# Substitutions in a nanobody designed against a Mycoplasma acetyltransferase

The target was ribosomal-protein-alanine acetyltransferase from an unclassified Mycoplasma.

Target sequence: MIKEIAKEKVINIFNIDEIDSPFRKYFCYEEEDILGYFCIDIIYEKIELVNIFVKNEYRNRKIGTFMLKYLIDFARNNNIYNITLEVDENNIYAIKLYEKCGFIKKAIRKNYYNNSDGILMELII

Starting nanobody, numbered sequentially: QVQLVESGGGLVQAGGSLRLSCAASGFTFPIDIMAWYRQAPGKEREWVAAIIVSAGITKYADSVKGRFTISRDNAKNTVYLQMNSLKPEDTAVYYCYVQSFGHYWGQGTQVTVSA

This is the structural model for those sequences.
């Protein structure tokens, strides 16, 4: 269900506009079709969750939770110290999901997003 | 207050050299990555060179390997990009990038390479 995929496939399916990185890996949630993806930067012994997305019509099926649990297990199996992320304070759905999975708010970057703060969150493995 | 201050851009003839500097200050968390990106007119911003601070690991885009060198002054949190054998294709705005529990960008410095 969850597997690593090429960036080009994610771009074609989800029409993403993310700035490239030499540390980036992409993963998808696939049933018959690809229903969601996430991407991470692996920085030596740290991971940043750069983005996580589930197609709107497939939300409320816990796909985001499955992807986060997979990432946490991946981190444990790869000698990773922590997973970090930054999220718009107004993205209440994503924040609730991250907190349910054990992420803790660690800092605020004021006005990082247009007219809203960025919340920095961390899960220590 | 986090600041990234770039300098060293300018106009240079093909085959010439420039050295870009980016002084990073005001970070409360460890700096994980320091990097340079560039954006030419009409193109997407692209990665050029990066260093993983804790491990000293450097990476380069294929288009600049052998010509550009990224380095860091550990004492000053300053990252450099030595650009040698410059080509007109290297003309772009160069952006300093830092990852430190979040993403931070400089304002950019223009590099123009004339034929």
């Amino acid at each position: 269900m969850i597997k690593e995929i090429a960036k080009e496939k994610v771009i074609n399916i989800f029409n993403i506009d993310e700035i490239d990185s030499p540390f980036r890996k992409y993963f998808c949630y696939e049933e018959e079709d690809i229903l969601g993806y996430f991407c991470i930067d692996i920085i030596y012994e740290k991971i940043e969750l750069v983005n996580i997305f589930v197609k709107n019509e497939y939300r409320n099926r816990k796909i985001g939770t499955f992807m986060l649990k997979y990432l946490i297990d991946f981190a444990r199996n790869n000698n990773i110290y922590n997973i970090t992320l930054e999220v718009d304070e107004n993205n209440i759905y994503a924040i609730k999901l991250y907190e349910k999975c054990g992420f803790i708010k660690k800092a605020i970057r004021k006005n990082y997003y247009n007219n809203s703060d960025g919340i920095l969150m961390e899960l220590i493995i | 207050q986090v600041q990234l201050v770039e300098s060293g851009g300018g106009l240079v003839q093909a085959g010439g050299s420039l050295r870009l500097s980016c002084a990073a200050s005001g970070f409360t968390f460890p700096i994980d990555i320091m990097a340079w990106y560039r954006q030419a007119p009409g193109k997407e911003r692209e990665w050029v060179a990066a260093i993983i601070v804790s491990a000293g690991i450097t990476k380069y885009a294929d288009s600049v390997k052998g010509r550009f060198t990224i380095s860091r002054d550990n004492a000053k949190n300053t990252v450099y990009l030595q650009m040698n054998s410059l080509k007109p294709e290297d003309t772009a705005v160069y952006y300093c990038y830092v990852q430190s529990f979040g993403h931070y960008w400089g304002q950019g410095t223009q590099v123009t390479v004339s034929a």

All structures and outcomes here were predicted by computer, and none was measured experimentally.

Step 1. With p.Pro30Arg in CDR1 and p.His103Arg in CDR3, the nanobody was predicted to bind more weakly than the starting design. Arg103 replaced histidine's hydrogen bond to target Glu48 with salt bridges to Glu48 and Glu86. However, Arg30 brought a positive charge near target Lys46, where proline had made no lasting contact, and repulsion may have outweighed the gain.

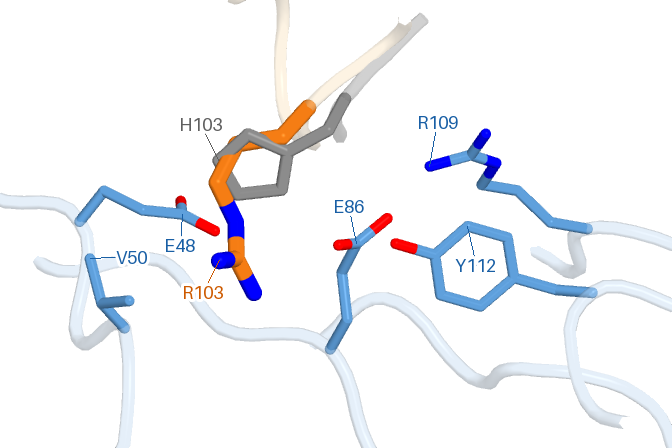
p.His103Arg near target Glu48, Glu86 and Arg109, with the old side chain gray, the new one orange and target residues blue. Here and below, any dashes link polar atoms that lie close in one sampled model; only those that persist from model to model count as bonds in the text.

Step 2. The CDR2 pair p.Ala50Lys and p.Ile52Arg made predicted binding much weaker. Both original residues had rested against target Phe23. In a different pose, Lys50 met target Tyr44 and Arg52 paired with Glu45, suggesting that long, charged side chains suited the Phe23 patch poorly.

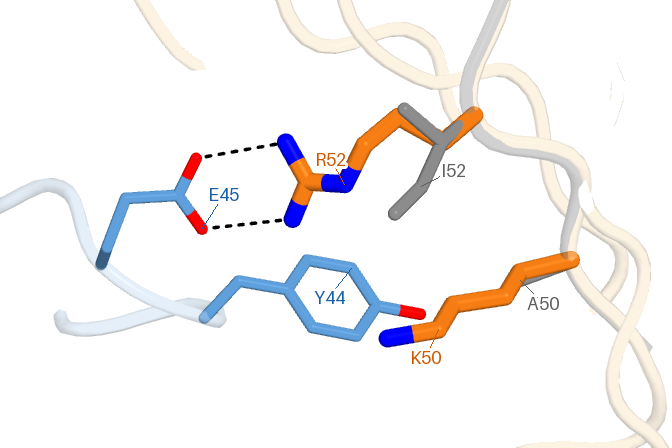
p.Ala50Lys and p.Ile52Arg by target Tyr44 and Glu45, with the old binder overlaid on the new pose.

Step 3. Combining p.Phe29Tyr in CDR1 with p.Gln99Arg in CDR3 left predicted binding about unchanged. Tyr29 stayed against target Ala107 and added a hydrogen bond to the Lys106 backbone. Arg99 exchanged glutamine's hydrogen bond to target Glu48 for salt bridges with Asp41 and Glu48. The extra contacts brought no evident benefit.

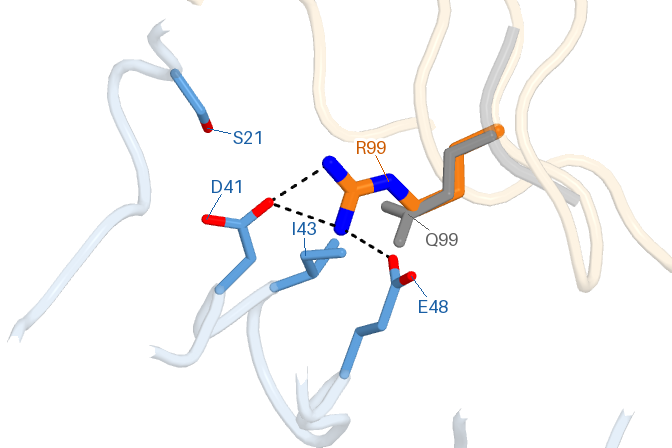
p.Gln99Arg with target Asp41, Ile43 and Glu48.

Step 4. Predicted binding also held level with p.Phe29Leu and the CDR3 substitution p.Tyr104Trp. Leu29 only grazed target Ala107, while Trp104 lost tyrosine's hydrogen bond to target Arg109 but still lay against it. An aromatic face, well suited to arginine's flat charged group, may have been enough.

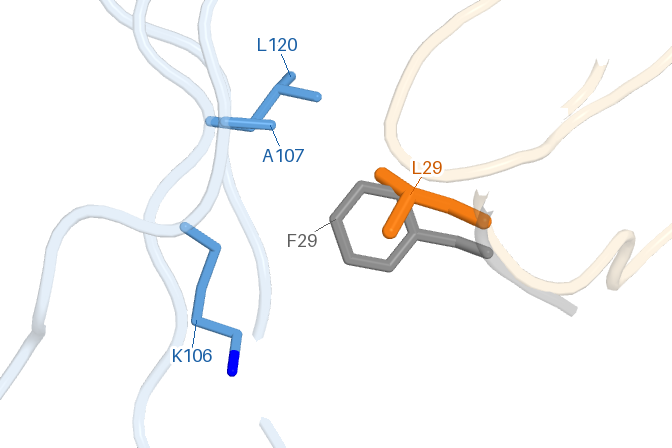
p.Phe29Leu beside target Lys106, Ala107 and Leu120.

Step 5. A variant carrying p.Ile33Tyr in CDR1 and p.Gln99Tyr was predicted to bind more tightly, and became the best design so far. Tyr33 touched target Phe23 and Ile43, as isoleucine had. Tyr99 gave up the hydrogen bond to target Glu48, instead packing against Ile43 and Glu48 and hydrogen bonding to Thr84. Its ring and hydroxyl plausibly suited this partly polar surface.

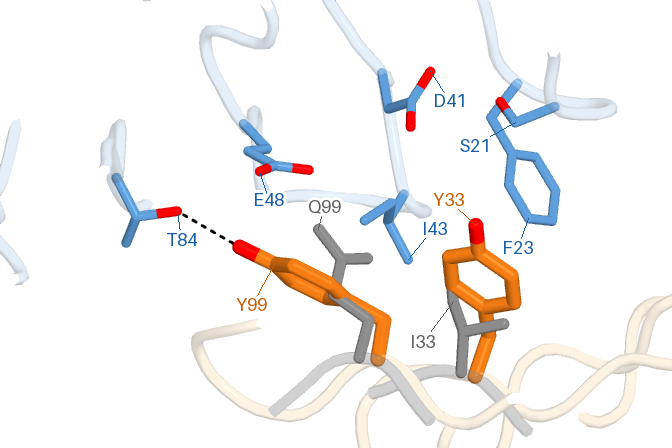
p.Ile33Tyr and p.Gln99Tyr among target Phe23, Ile43, Glu48 and Thr84.

Step 6. Adding p.Ile52Arg and p.Ala55Trp, both in CDR2, gave a design predicted to bind far more weakly. Ile52 had contacted target Phe23 and Tyr44, and Ala55 had touched Tyr44. The larger replacements may have crowded this patch, but no reliable pose emerged to show it.

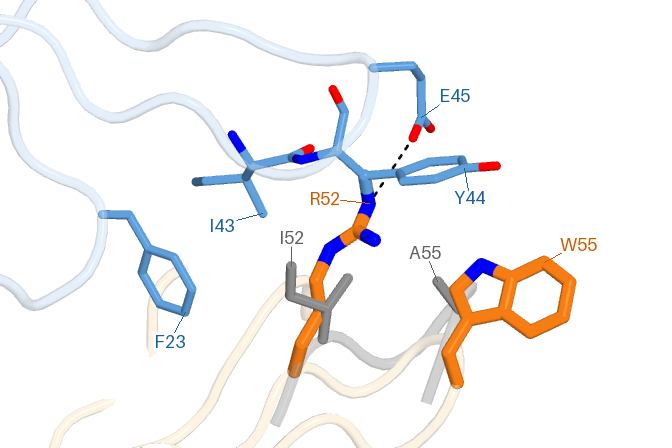
p.Ile52Arg and p.Ala55Trp, with target Phe23, Ile43, Tyr44 and Glu45.

Step 7. The reversion p.Tyr33Ile, together with p.Gly102Ala in CDR3, tightened predicted binding, and this became the best design so far. Ile33 retained the contacts with target Phe23 and Ile43, so a ring was unnecessary there. Gly102 had hardly reached the target, whereas alanine nestled against Arg109 and Leu120, perhaps filling a small gap with its methyl group. Tyr99 and Ala102 were carried forward.

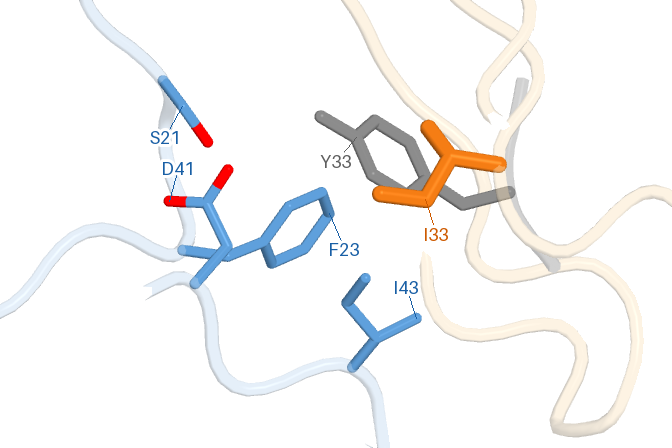
p.Tyr33Ile next to target Phe23 and Ile43.

Step 8. With p.Phe101Ala and p.Tyr104Glu in CDR3, the nanobody was predicted to bind much more weakly. Phe101 had lain across target Thr84, Lys106, Leu120, Met121 and Glu122, and Tyr104 against Arg109. Removing both rings probably cost considerable packing, although the variant could not be placed with confidence.

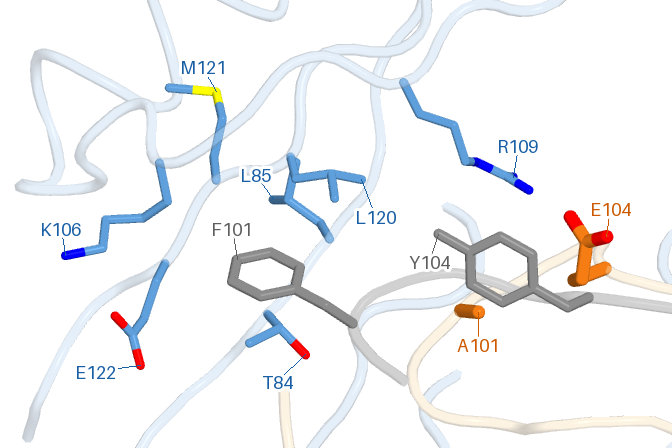
p.Phe101Ala and p.Tyr104Glu overlaid on the earlier pose, near target Thr84, Arg109 and Leu120.

Step 9. Two CDR1 substitutions, p.Phe29Tyr and p.Asp32Leu, sharply weakened predicted binding. Leu32 still touched target Lys46 but could not form aspartate's salt bridge, and position 29 lost its hold on Ala107. Since Tyr29 had appeared harmless in step 3, the missing charge was the likelier cause.

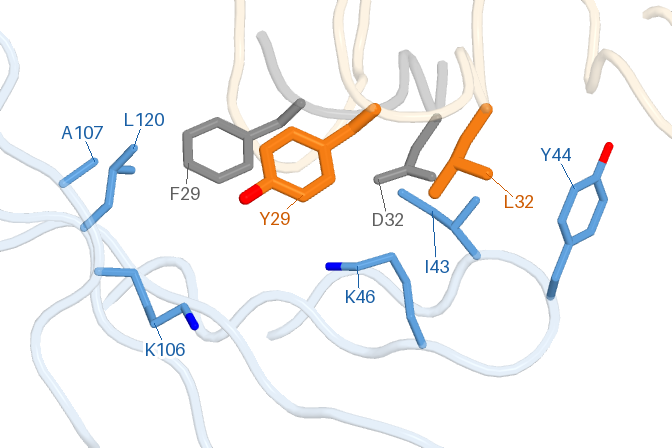
p.Phe29Tyr and p.Asp32Leu with target Lys46 and Ala107.

Step 10. Pairing p.Phe29Leu with p.Tyr104Leu led to far weaker predicted binding. The rings that had met target Ala107 and Arg109 were gone, and no dependable pose was found. Leu29 had been tolerated alongside Trp104 in step 4, which pointed tentatively to a need for an aromatic residue at 104.

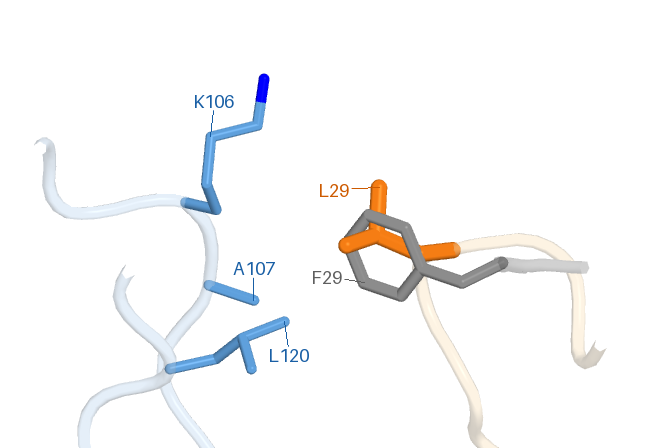
p.Phe29Leu, with target Lys106, Ala107 and Leu120.

Step 11. The combination of p.Phe101Met and p.Tyr104Glu was predicted to bind much more weakly. Met101 gained a backbone hydrogen bond to target Arg109 but kept only Leu120 of phenylalanine's packing partners. Glu104 formed a salt bridge with Arg109, yet charge pairing apparently could not make up for losing both rings.

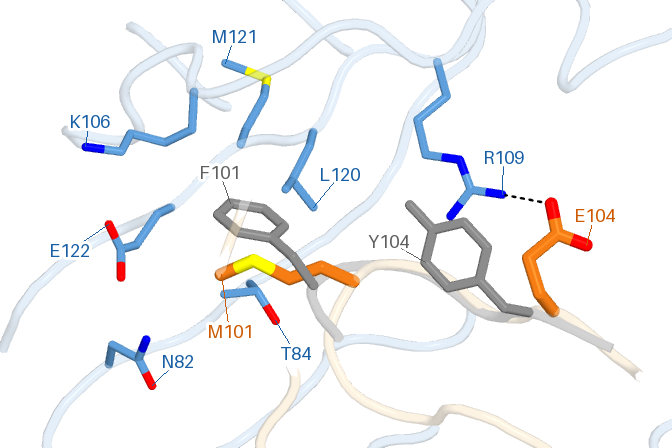
p.Phe101Met and p.Tyr104Glu near target Arg109 and Leu120.

Step 12. Predicted binding became far weaker with p.Ile52Val and p.Phe101Ser. The shorter Val52 kept target Phe23 but lost Ile43. Ser101 traded all of phenylalanine's packing for a backbone hydrogen bond to target Arg109. The nanobody's next three residues lost contacts too, suggesting that Phe101 helped seat the whole loop.

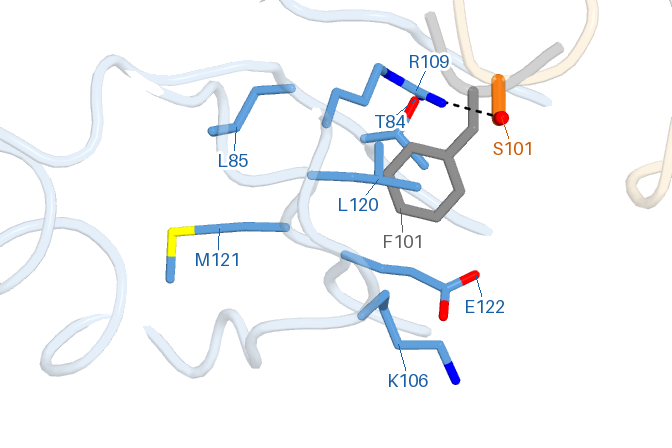
p.Phe101Ser with target Thr84, Lys106, Arg109 and Leu120.

Step 13. A design with p.Lys59Met in CDR2 and p.Tyr99Ala was predicted to bind much more weakly. Methionine preserved lysine's packing against target Pro22 and Phe23. Ala99, however, barely reached target Ile43 and lost Glu48 and Thr84, making the missing tyrosine the more probable explanation.

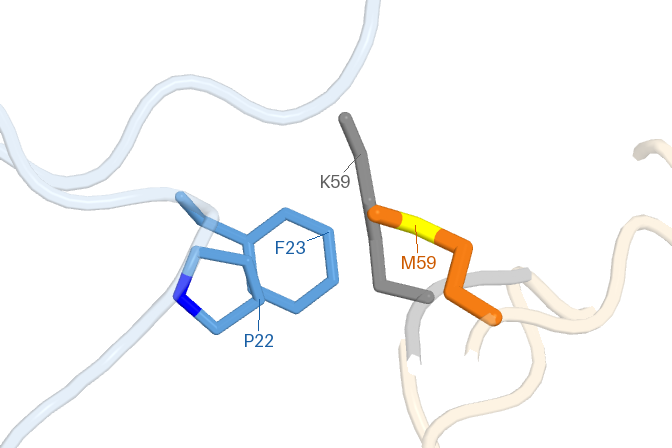
p.Lys59Met against target Pro22 and Phe23.

Step 14. Together, p.Ile52Arg and p.Phe101Met weakened predicted binding. Arg52 left target Phe23 and Ile43 for Tyr44 and a salt bridge with Glu45, and the nanobody's Ala50 also lost Phe23. Met101 retained most of phenylalanine's contacts this time, which may explain why the setback was milder than in step 11.

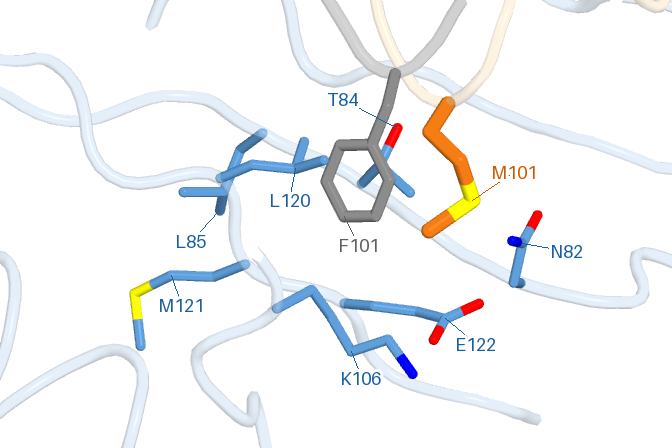
p.Phe101Met among target Thr84, Lys106, Leu120 and Glu122.

Step 15. Introducing p.Asp32Glu and p.Tyr99Arg made the nanobody a much weaker predicted binder. Glu32 kept the salt bridge to target Lys46 but no longer packed against it. Arg99 paired with target Glu48 while losing the hydrogen bond to Thr84. As in step 3, a salt bridge from position 99 seemed to offer little.

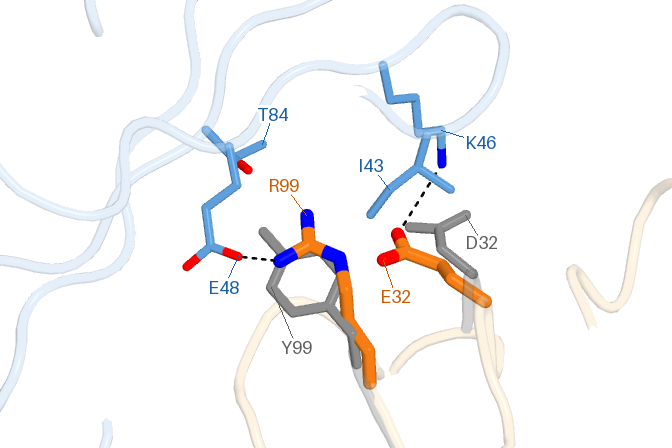
p.Asp32Glu and p.Tyr99Arg with target Lys46, Glu48 and Thr84.

Step 16. The CDR2 substitutions p.Ile52Thr and p.Ile57Glu were predicted to make binding far weaker. Thr52 hydrogen bonded to target Tyr44 but abandoned Phe23 and Ile43, while position 57 only brushed Tyr44 before and after. Losing nonpolar contact at 52 was a plausible cause.

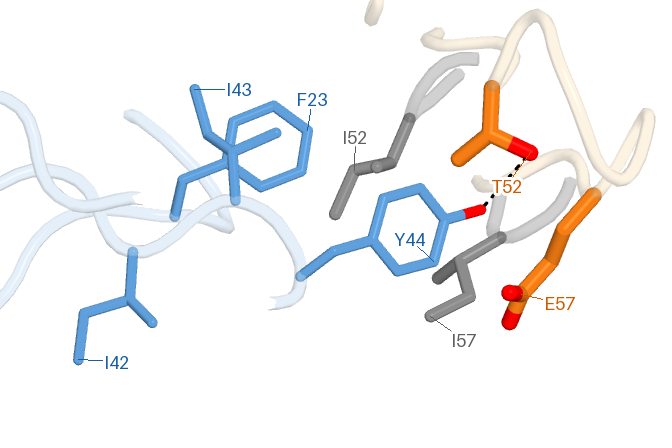
p.Ile52Thr and p.Ile57Glu near target Phe23, Ile43 and Tyr44.

Step 17. With p.Ala55Tyr and p.Tyr104Thr, the design was predicted to bind much more weakly. Tyr55 stayed against target Tyr44 and added a hydrogen bond to Glu45, but the short Thr104 lost Arg109. The pose shifted, so either added bulk in CDR2 or the missing CDR3 ring could have been responsible.

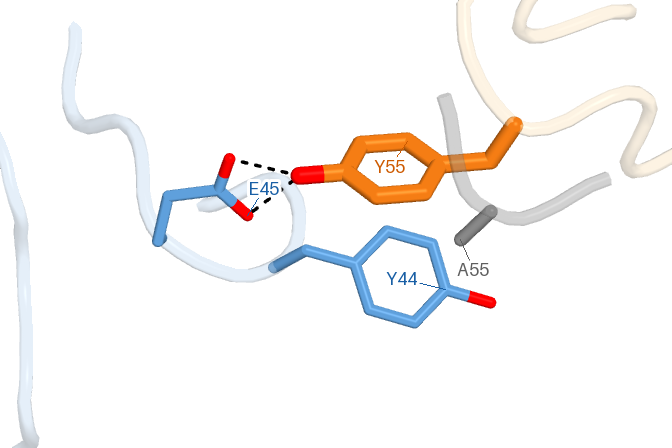
p.Ala55Tyr beside target Tyr44 and Glu45.

Step 18. Combining p.Lys59Gly with p.Tyr99Leu gave far weaker predicted binding. Glycine had no side chain to lay against target Pro22 and Phe23. Leu99 only skimmed target Ile43 and Glu48 and lacked a hydroxyl for Thr84. The nanobody's Asp32 also lost its salt bridge to Lys46, so several losses probably added up.

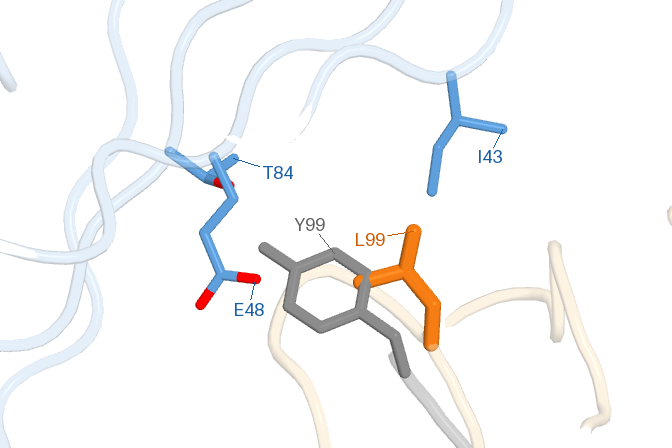
p.Tyr99Leu with target Ile43, Glu48 and Thr84.

The best design overall came from step 7. It differed from the start only by p.Gln99Tyr and p.Gly102Ala, and was predicted to bind more tightly, with a confidently modelled interface.

Final sequence: QVQLVESGGGLVQAGGSLRLSCAASGFTFPIDIMAWYRQAPGKEREWVAAIIVSAGITKYADSVKGRFTISRDNAKNTVYLQMNSLKPEDTAVYYCYVYSFAHYWGQGTQVTVSA

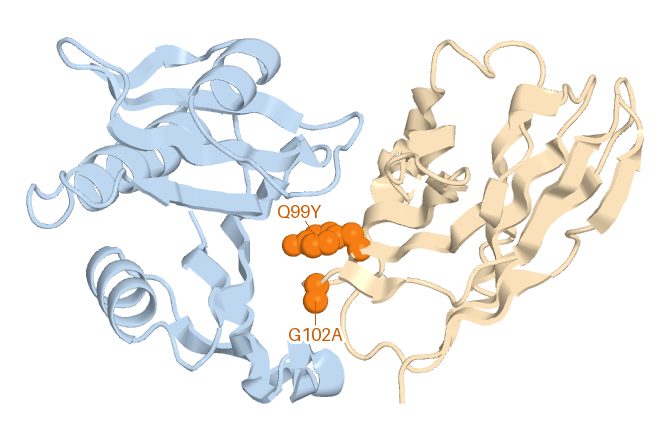
The final complex, with the target pale blue, the nanobody pale orange and side chains that differ from the start as orange spheres.

Because substitutions came in pairs, the preferences of individual positions remain inferences. In the nanobody's CDR3, the predictions favored tyrosine at 99 to span target Ile43, Glu48 and Thr84, phenylalanine at 101 for the strand surface around Leu120, a small alanine at 102, and an aromatic ring at 104 against Arg109. His103 linked target Glu48 and Arg109.

Elsewhere, they favored nonpolar contact with target Phe23 and Ile43, supplied by the nanobody's Ile33 and Ile52, with small alanines at 50 and 55. Asp32 matched target Lys46, and a long side chain at 59 covered Pro22 and Phe23. The framework residues Tyr37, Trp47 and Trp105, never varied, held the target loop from Ile19 to Pro22.

The predictions argued against stripping the rings from CDR3, placing charged or polar residues at 52, or bringing a positive charge near target Lys46. No variant that gained a salt bridge was predicted to bind more tightly, while both improvements came with added packing.